Nanobody replacements against a Caenorhabditis NR LBD protein

A phenylalanine stands on one of the target's helices, its aromatic ring part of a site that also holds leucines, a methionine and several polar side chains. The target is an NR LBD domain-containing protein from Caenorhabditis, possibly a single domain of it, and the binder is a 118-residue nanobody. All structures and outcomes here are computed, so experiments could tell a different story.

Target sequence: MIIQQVPIVFQYQVPALTELFHLSQKAKTELKDHGKLDSSIATAVSRLENNVAVLLLIALMPPTQKLRTVAETAFQNLEDLQNEGHFPIL

Starting nanobody: QVQLQESGGGLVQPGGSLRLSCIASGRTSSTIVMGWFRQVPGKERTFVSGIIIESGFTYYVNSVKGRFTISRDRAKNTVYLQMNSLKPEDTAVYYCAALLSDSNPRYWGQGTQVTVSS

Co-folded model of the target and the binder:
Amino acid sequence: MIIQQVPIVFQYQVPALTELFHLSQKAKTELKDHGKLDSSIATAVSRLENNVAVLLLIALMPPTQKLRTVAETAFQNLEDLQNEGHFPIL
Amino acid sequence: QVQLQESGGGLVQPGGSLRLSCIASGRTSSTIVMGWFRQVPGKERTFVSGIIIESGFTYYVNSVKGRFTISRDRAKNTVYLQMNSLKPEDTAVYYCAALLSDSNPRYWGQGTQVTVSS
Repeated sequence: MIIQQVPIVFQYQVPALTELFHLSQKAKTELKDHGKLDSSIATAVSRLENNVAVLLLIALMPPTQKLRTVAETAFQNLEDLQNEGHFPIL
Repeated sequence: QVQLQESGGGLVQPGGSLRLSCIASGRTSSTIVMGWFRQVPGKERTFVSGIIIESGFTYYVNSVKGRFTISRDRAKNTVYLQMNSLKPEDTAVYYCAALLSDSNPRYWGQGTQVTVSS
């Protein structure tokens, strides 16, 4: 648990979020280049991209309680993706 | 170390349109996110719309969704806000903002006034 503070460290840390965003773009490119990845992998790539994009956009905004709740959901979704094991490169 | 310059504000009648531009200079290749905020005197600056430069992924607050469109021209280091069906409630100073990929601070332009009035 304590060594898995990566989600907390990545909240509002633009360089770390940028790294995850670039990972999502690489995964998206590999999906296209492979041509026929199954829909669960395609869905997982979309989930990764969408949640990191949300966090990057929130990082632009002044903090509010509503945005904190949205960010917490996005981080939970990223943790779920990690636990599902679709992205060994994560 | 990015400088942002807004333009395109002005006076327009309700239902009218304006297009705002934000030109970035300096460390433009490191810009990961840009967006628009607006501020009414005596109130806090509020988010309007944002775009992730590399992917074109966009986001809008509900009050402007369907009326405003954010876009970018990466070659010109420019982000646009096309504002259609303008309402008096859209009257504000509009600010461009940016995040650089390697730092946390937000960078701001100087603002451009948009006034929607009969």

Numbering runs sequentially along each chain, without an antibody scheme. Replacements are always in the nanobody, and each round is compared with the current lead, initially the starting design.

Round 1. What happens with lysine in place of Ile32, methionine in place of Phe57 and leucine in place of Arg106? Ile32 in CDR1 grazes the target, and Phe57 in CDR2 rests on its Asn50, Ala53 and Leu57. Arg106 in CDR3 hydrogen-bonds to the target backbone at Leu60 and Met61.

Prediction: Computed binding drops sharply, and no reliable complex emerges. Leucine cannot make arginine's side-chain hydrogen bonds, but any of the three replacements could be responsible.

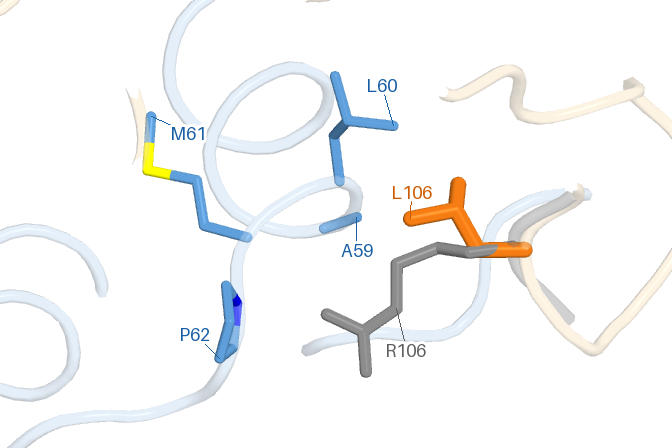
Leucine (orange) in place of Arg106 (gray), overlaid on the lead's pose near target Leu60 and Met61 (blue). Here and below, any dashes link polar atoms that lie close in one sampled model; the description keeps to bonds found in a majority of the models.

Round 2. How does the design fare with threonine in place of Ser55, lysine in place of Phe57 and alanine in place of Leu99? Ser55 in CDR2 touches target Phe21, Phe57 lies as before, and Leu99 in CDR3 meets target Val14, Ala59 and Leu60.

Prediction: This is a far poorer predicted binder, with no dependable pose. Removing two large hydrophobic side chains together may leave too little nonpolar contact.

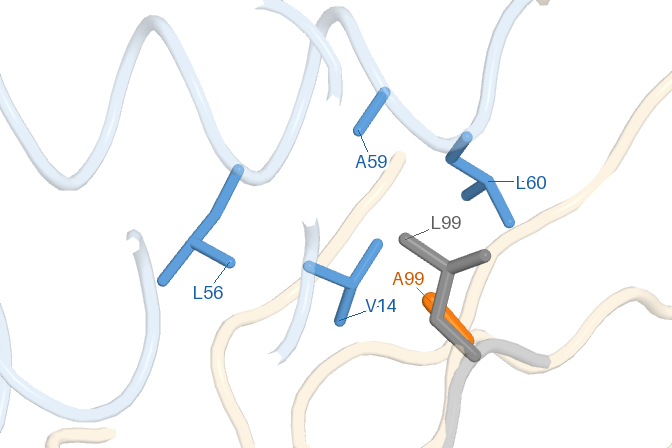
Alanine in place of Leu99, overlaid on the lead's pose near target Val14, Ala59 and Leu60.

Round 3. What follows from valine in place of Ile52? This CDR2 isoleucine sits against target Phe21, Ala53, Leu56 and Leu57.

Prediction: Predicted affinity rises, and this becomes the current lead. Val52 keeps those contacts except Leu56, while the nanobody's Ile32 settles against target Leu56 and its Glu54 against target Phe21. Valine is similarly branched but one carbon smaller, which may let its neighbours approach more closely.

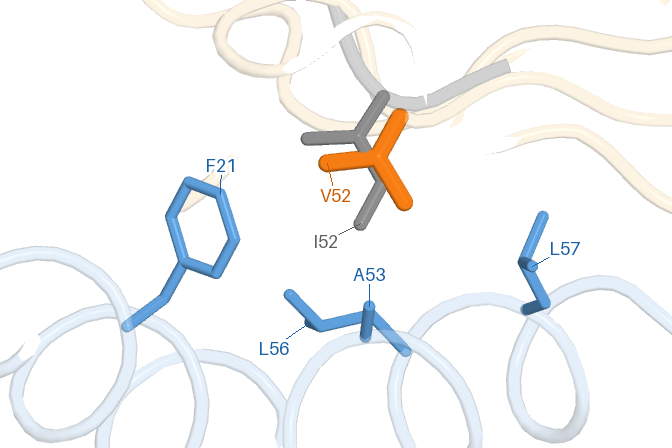
Valine in place of Ile52, with target Phe21, Ala53, Leu56 and Leu57.

Round 4. What about isoleucine in place of Val33, methionine in place of Gly50 and isoleucine in place of Leu100? Val33 in CDR1 contacts target Leu56 and Leu60. Gly50 in CDR2 and Leu100 in CDR3 only brush target Leu57 and Val14, respectively.

Prediction: The combination is predicted to be severely damaging, and the binding position is uncertain. Added bulk at positions 33 and 50 might crowd the target's leucines, though neither replacement is isolated.

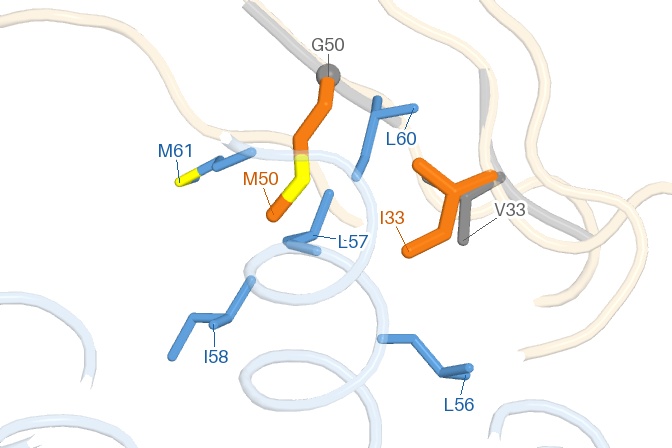
Isoleucine in place of Val33 and methionine in place of Gly50, overlaid on the lead's pose near target Leu56, Leu57 and Leu60.

Round 5. What is the effect of tryptophan in place of Tyr59? In the current lead, this CDR2 tyrosine leans on target Met61.

Prediction: Computed binding goes down. Trp59 keeps Met61 and reaches target Val54, but the nanobody's Asn104 loses a hydrogen bond to target Gln13. The local contacts do not explain the decline.

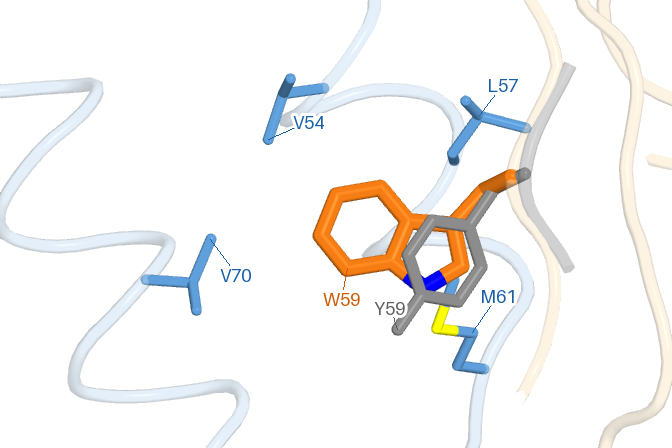
Tryptophan in place of Tyr59, with target Val54, Leu57, Met61 and Val70.

Round 6. How does arginine in place of Phe57 compare? The ring currently rests on target Ala53.

Prediction: Predicted affinity falls steeply. Arg57 trades Ala53 for a hydrogen bond to target Asn50, and the bond from nanobody Asn104 to target Gln13 disappears. In this setting, the new polar contact may not repay the loss of hydrophobic contact.

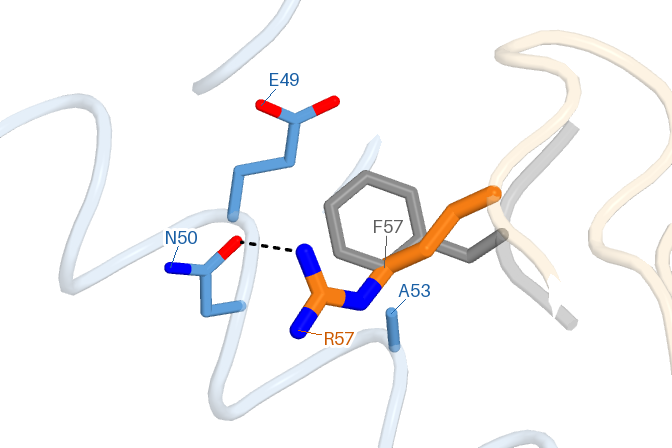
Arginine in place of Phe57, with target Glu49, Asn50 and Ala53.

Round 7. What comes of isoleucine in place of Val52, threonine in place of Glu54 and valine in place of Ser101? Val52 touches target Phe21, Ala53 and Leu57, while Glu54 in CDR2 meets target Phe21 and hydrogen-bonds to His22. Ser101 in CDR3 lies against target Thr18 and bonds to it through the backbone.

Prediction: The variant is predicted to bind much worse. Ile52 lacks the Leu57 contact, and Thr54 and Val101 merely skim the target, without their predecessors' hydrogen bonds. Those losses probably add to the cost of undoing round 3.

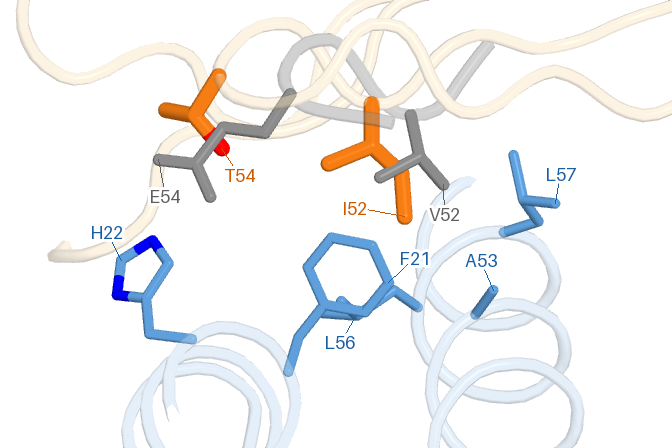
Isoleucine in place of Val52 and threonine in place of Glu54, with target Phe21, His22, Ala53 and Leu57.

Round 8. Where do leucine in place of Phe57 and isoleucine in place of Thr58 leave the design? Phe57 contacts target Ala53, and its CDR2 neighbour Thr58 has only a glancing contact with target Leu57.

Prediction: The pair is predicted to be tolerated, with binding about level, and the current lead stays. The new leucine touches target Ala53, Val54 and Leu57, while Ile58 remains peripheral. Leucine plausibly supplies the nonpolar surface that the ring did.

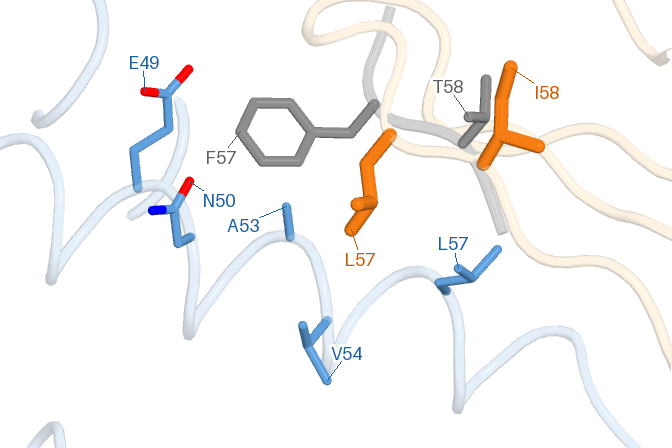
Leucine in place of Phe57 and isoleucine in place of Thr58, with target Ala53, Val54 and Leu57.

Round 9. What happens with lysine in place of Glu54, threonine in place of Asp102 and leucine in place of Asn104? Glu54 engages target Phe21 and His22. In CDR3, Asp102 grazes target Pro15, and Asn104 hydrogen-bonds to target Gln13 and the Val14 backbone.

Prediction: Computed binding goes far down, and the complex cannot be placed reliably. Reversing a charge and removing asparagine's hydrogen-bonding amide are both plausible causes.

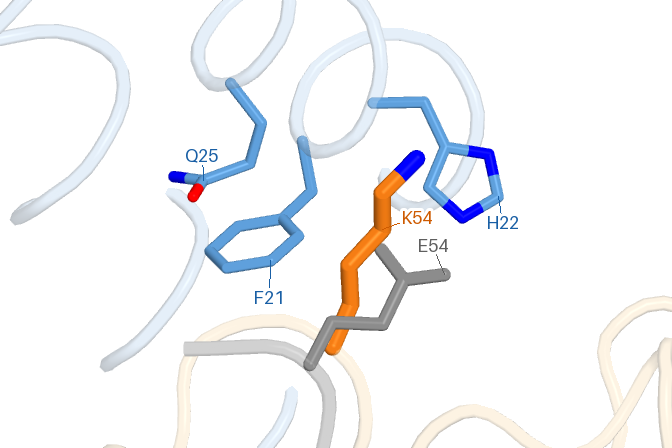
Lysine in place of Glu54, with target Phe21, His22 and Gln25.

Round 10. How do serine in place of Ile32 and tryptophan in place of Leu99 fare? Ile32 now lies against target Phe21 and Leu56, and Leu99 against target Ala59 and Leu60.

Prediction: Predicted affinity falls a long way, with no trustworthy pose. Serine may be too small and polar for its hydrophobic surroundings, tryptophan too large for its space, or both.

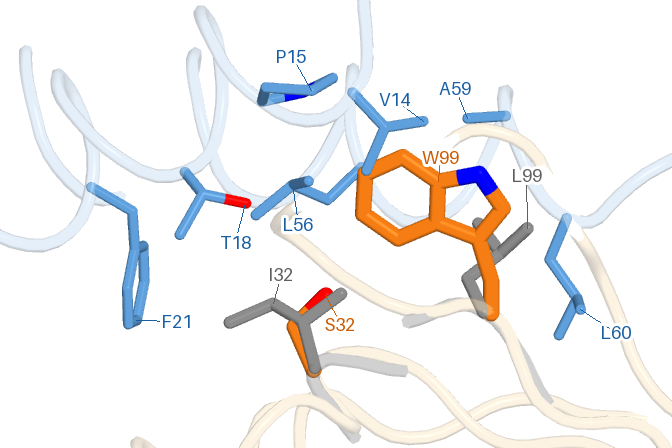
Tryptophan in place of Leu99 and serine in place of Ile32, overlaid on the lead's pose near target Phe21, Leu56, Ala59 and Leu60.

Round 11. What follows from glycine in place of Ser55, glutamate in place of Phe57 and threonine in place of Leu99? The existing residues touch the target at Phe21, at Ala53, and at Ala59 and Leu60, respectively.

Prediction: The set is predicted to be heavily damaging, and its placement is unresolved. As in round 2, these three positions together give up much hydrophobic surface, which is a likely cause.

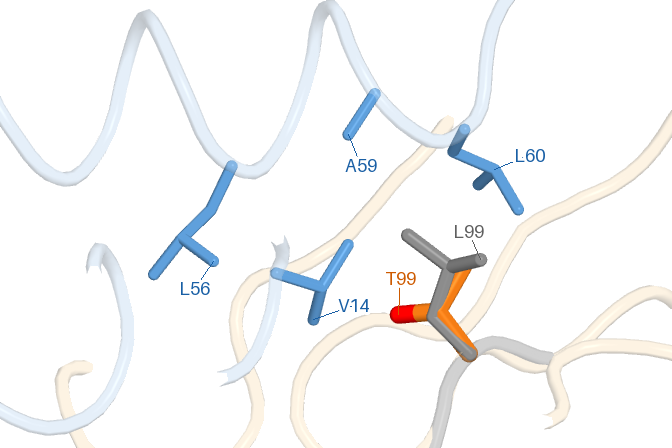
Threonine in place of Leu99, overlaid on the lead's pose near target Val14, Ala59 and Leu60.

Round 12. What about tyrosine in place of Ser101 and tryptophan in place of Ser103? In CDR3, Ser101 sits against target Thr18 with its backbone hydrogen bond, while Ser103 lightly touches target Val14 and Pro15.

Prediction: This is a much poorer predicted binder, lacking a credible pose. Two large rings may not fit where the loop runs close to the target helix.

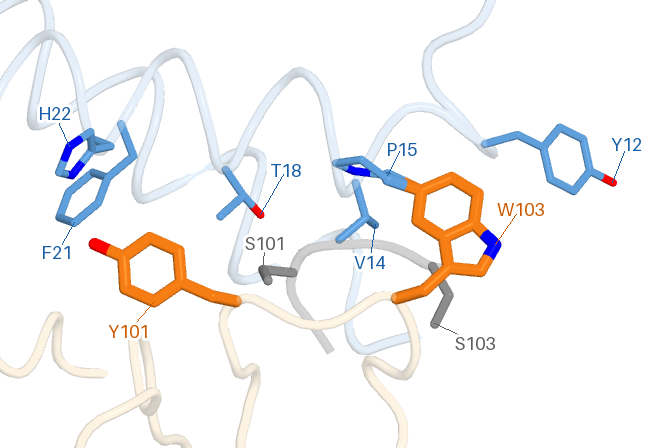
Tyrosine in place of Ser101 and tryptophan in place of Ser103, overlaid on the lead's pose near target Val14, Pro15 and Thr18.

Round 13. What is the effect of asparagine in place of Ser55 and glycine in place of Ser101? Ser55 touches target Phe21, and Ser101 both touches and hydrogen-bonds to target Thr18.

Prediction: Computed binding goes up, and the pair is carried forward in the current lead. Asn55 keeps Phe21 and adds a hydrogen bond to target Glu49, probably helped by its longer reach. Gly101 retains the backbone bond to Thr18, which needs no side chain. Nanobody Asn104 loses its bond to target Gln13 but gains contact with Tyr12 and Val14, so that bond appears dispensable. Either replacement could account for the gain.

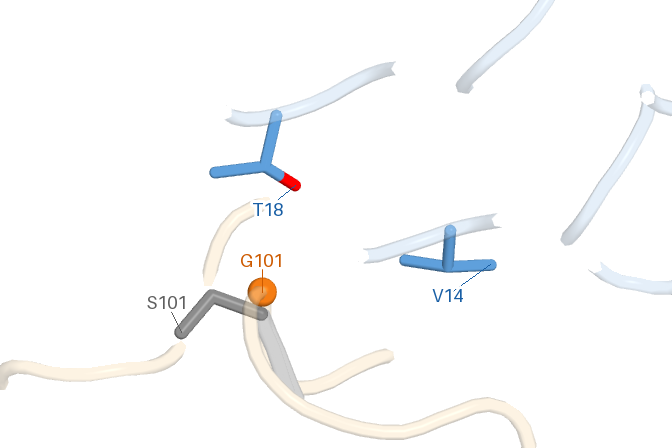
Glycine in place of Ser101, with target Val14 and Thr18.

Round 14. How does glutamate in place of Gly50 compare? The glycine makes only faint contact with target Leu57.

Prediction: The design is predicted to bind far worse, and no dependable pose is found. With methionine also part of a poor variant in round 4, this position may lack room for a long side chain. Burying a charge beside leucine would add to the cost.

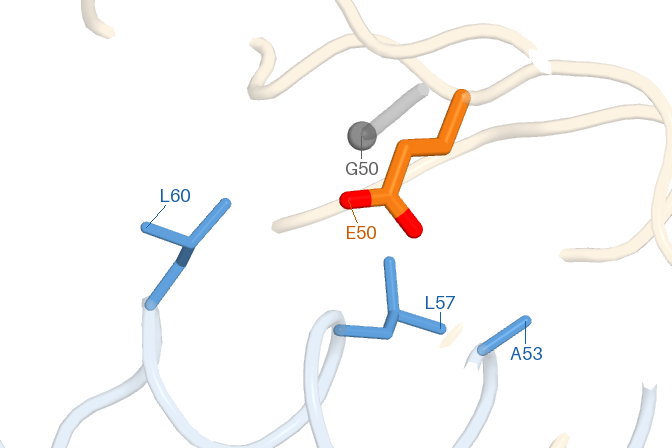
Glutamate in place of Gly50, overlaid on the lead's pose near target Ala53, Leu57 and Leu60.

Round 15. What comes of arginine in place of Phe57, aspartate in place of Thr58 and tryptophan in place of Tyr59? In the current lead, Phe57 meets target Ala53, Val54 and Leu57, Thr58 brushes target Leu57, and Tyr59 rests on target Met61.

Prediction: The combination is predicted to be advantageous and becomes the current lead. Arg57 stays on Ala53, Asp58 remains marginal, and Trp59 spreads across target Leu57, Met61, Leu67 and Val70. Arg57 and Trp59 each lowered predicted affinity alone, so context evidently matters. Perhaps exchanging the neighbouring ring frees tryptophan to reach this hydrophobic patch, but Asp58 or the round 13 replacements could also contribute.

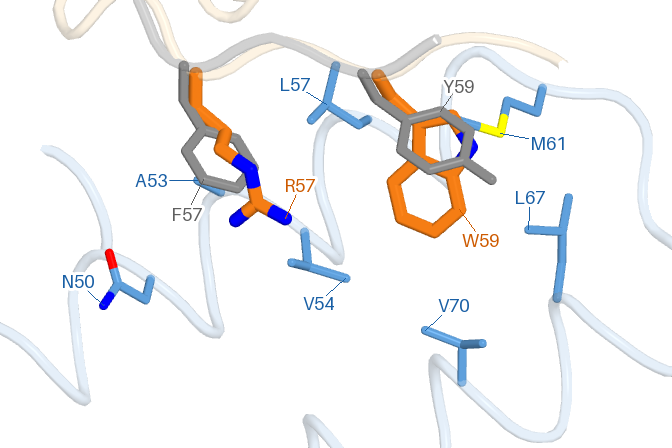
Tryptophan in place of Tyr59 and arginine in place of Phe57, with target Ala53, Leu57, Met61, Leu67 and Val70.

Round 16. What happens with lysine in place of Arg57 and alanine in place of Leu99? Arg57 contacts target Ala53, and Leu99 contacts target Ala59 and Leu60.

Prediction: Predicted affinity falls sharply, leaving the pose in doubt. Lysine preserves the charge, so the shortened side chain at 99 is the likelier cause, though it is never tested alone.

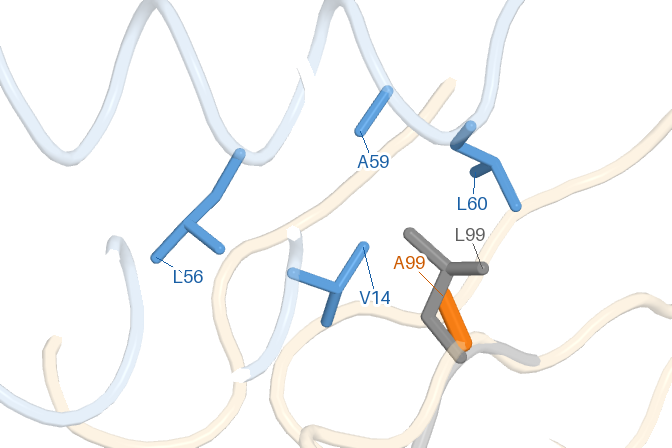
Alanine in place of Leu99, overlaid on the lead's pose near target Val14, Ala59 and Leu60.

The best design overall is that of round 15, which carries Val52, Asn55, Arg57, Asp58, Trp59 and Gly101. It is predicted to bind far better than the start, with a confidently modelled interface.

Final nanobody: QVQLQESGGGLVQPGGSLRLSCIASGRTSSTIVMGWFRQVPGKERTFVSGIVIENGRDWYVNSVKGRFTISRDRAKNTVYLQMNSLKPEDTAVYYCAALLGDSNPRYWGQGTQVTVSS

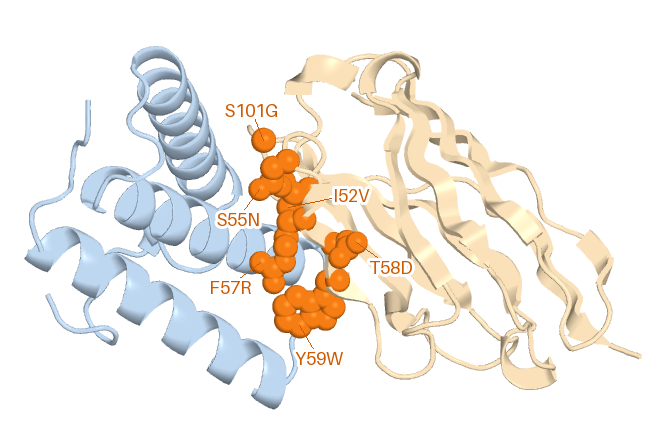
The whole final complex, with the target pale blue, the nanobody pale orange and side chains that differ from the start as orange spheres.

The predictions favor a closely fitted hydrophobic centre. Nanobody Ile32, Val33 and Val52 cover target Phe21, Ala53, Leu56 and Leu57, with valine preferred to isoleucine at 52. Leu99 and the framework's Phe37 and Phe47 cover the target stretch from Ala59 to Pro62. Tryptophan at 59 reaches target Leu67 and Val70, but is favored only in the design that also has Arg57 and Asp58.

Around that centre, the predictions favor hydrogen-bonding partners: Asn55 for target Glu49, the backbone of a small residue at 101 for target Thr18, and Asn104 and Arg106 for the target backbone at Val14 and Leu60. They argue against a long or charged side chain at 50, and against arginine at 57 or tryptophan at 59 alone. Replacing Leu99, adding bulk at 101 and 103, and giving up Glu54 also look unfavorable, although that evidence comes only from combined replacements.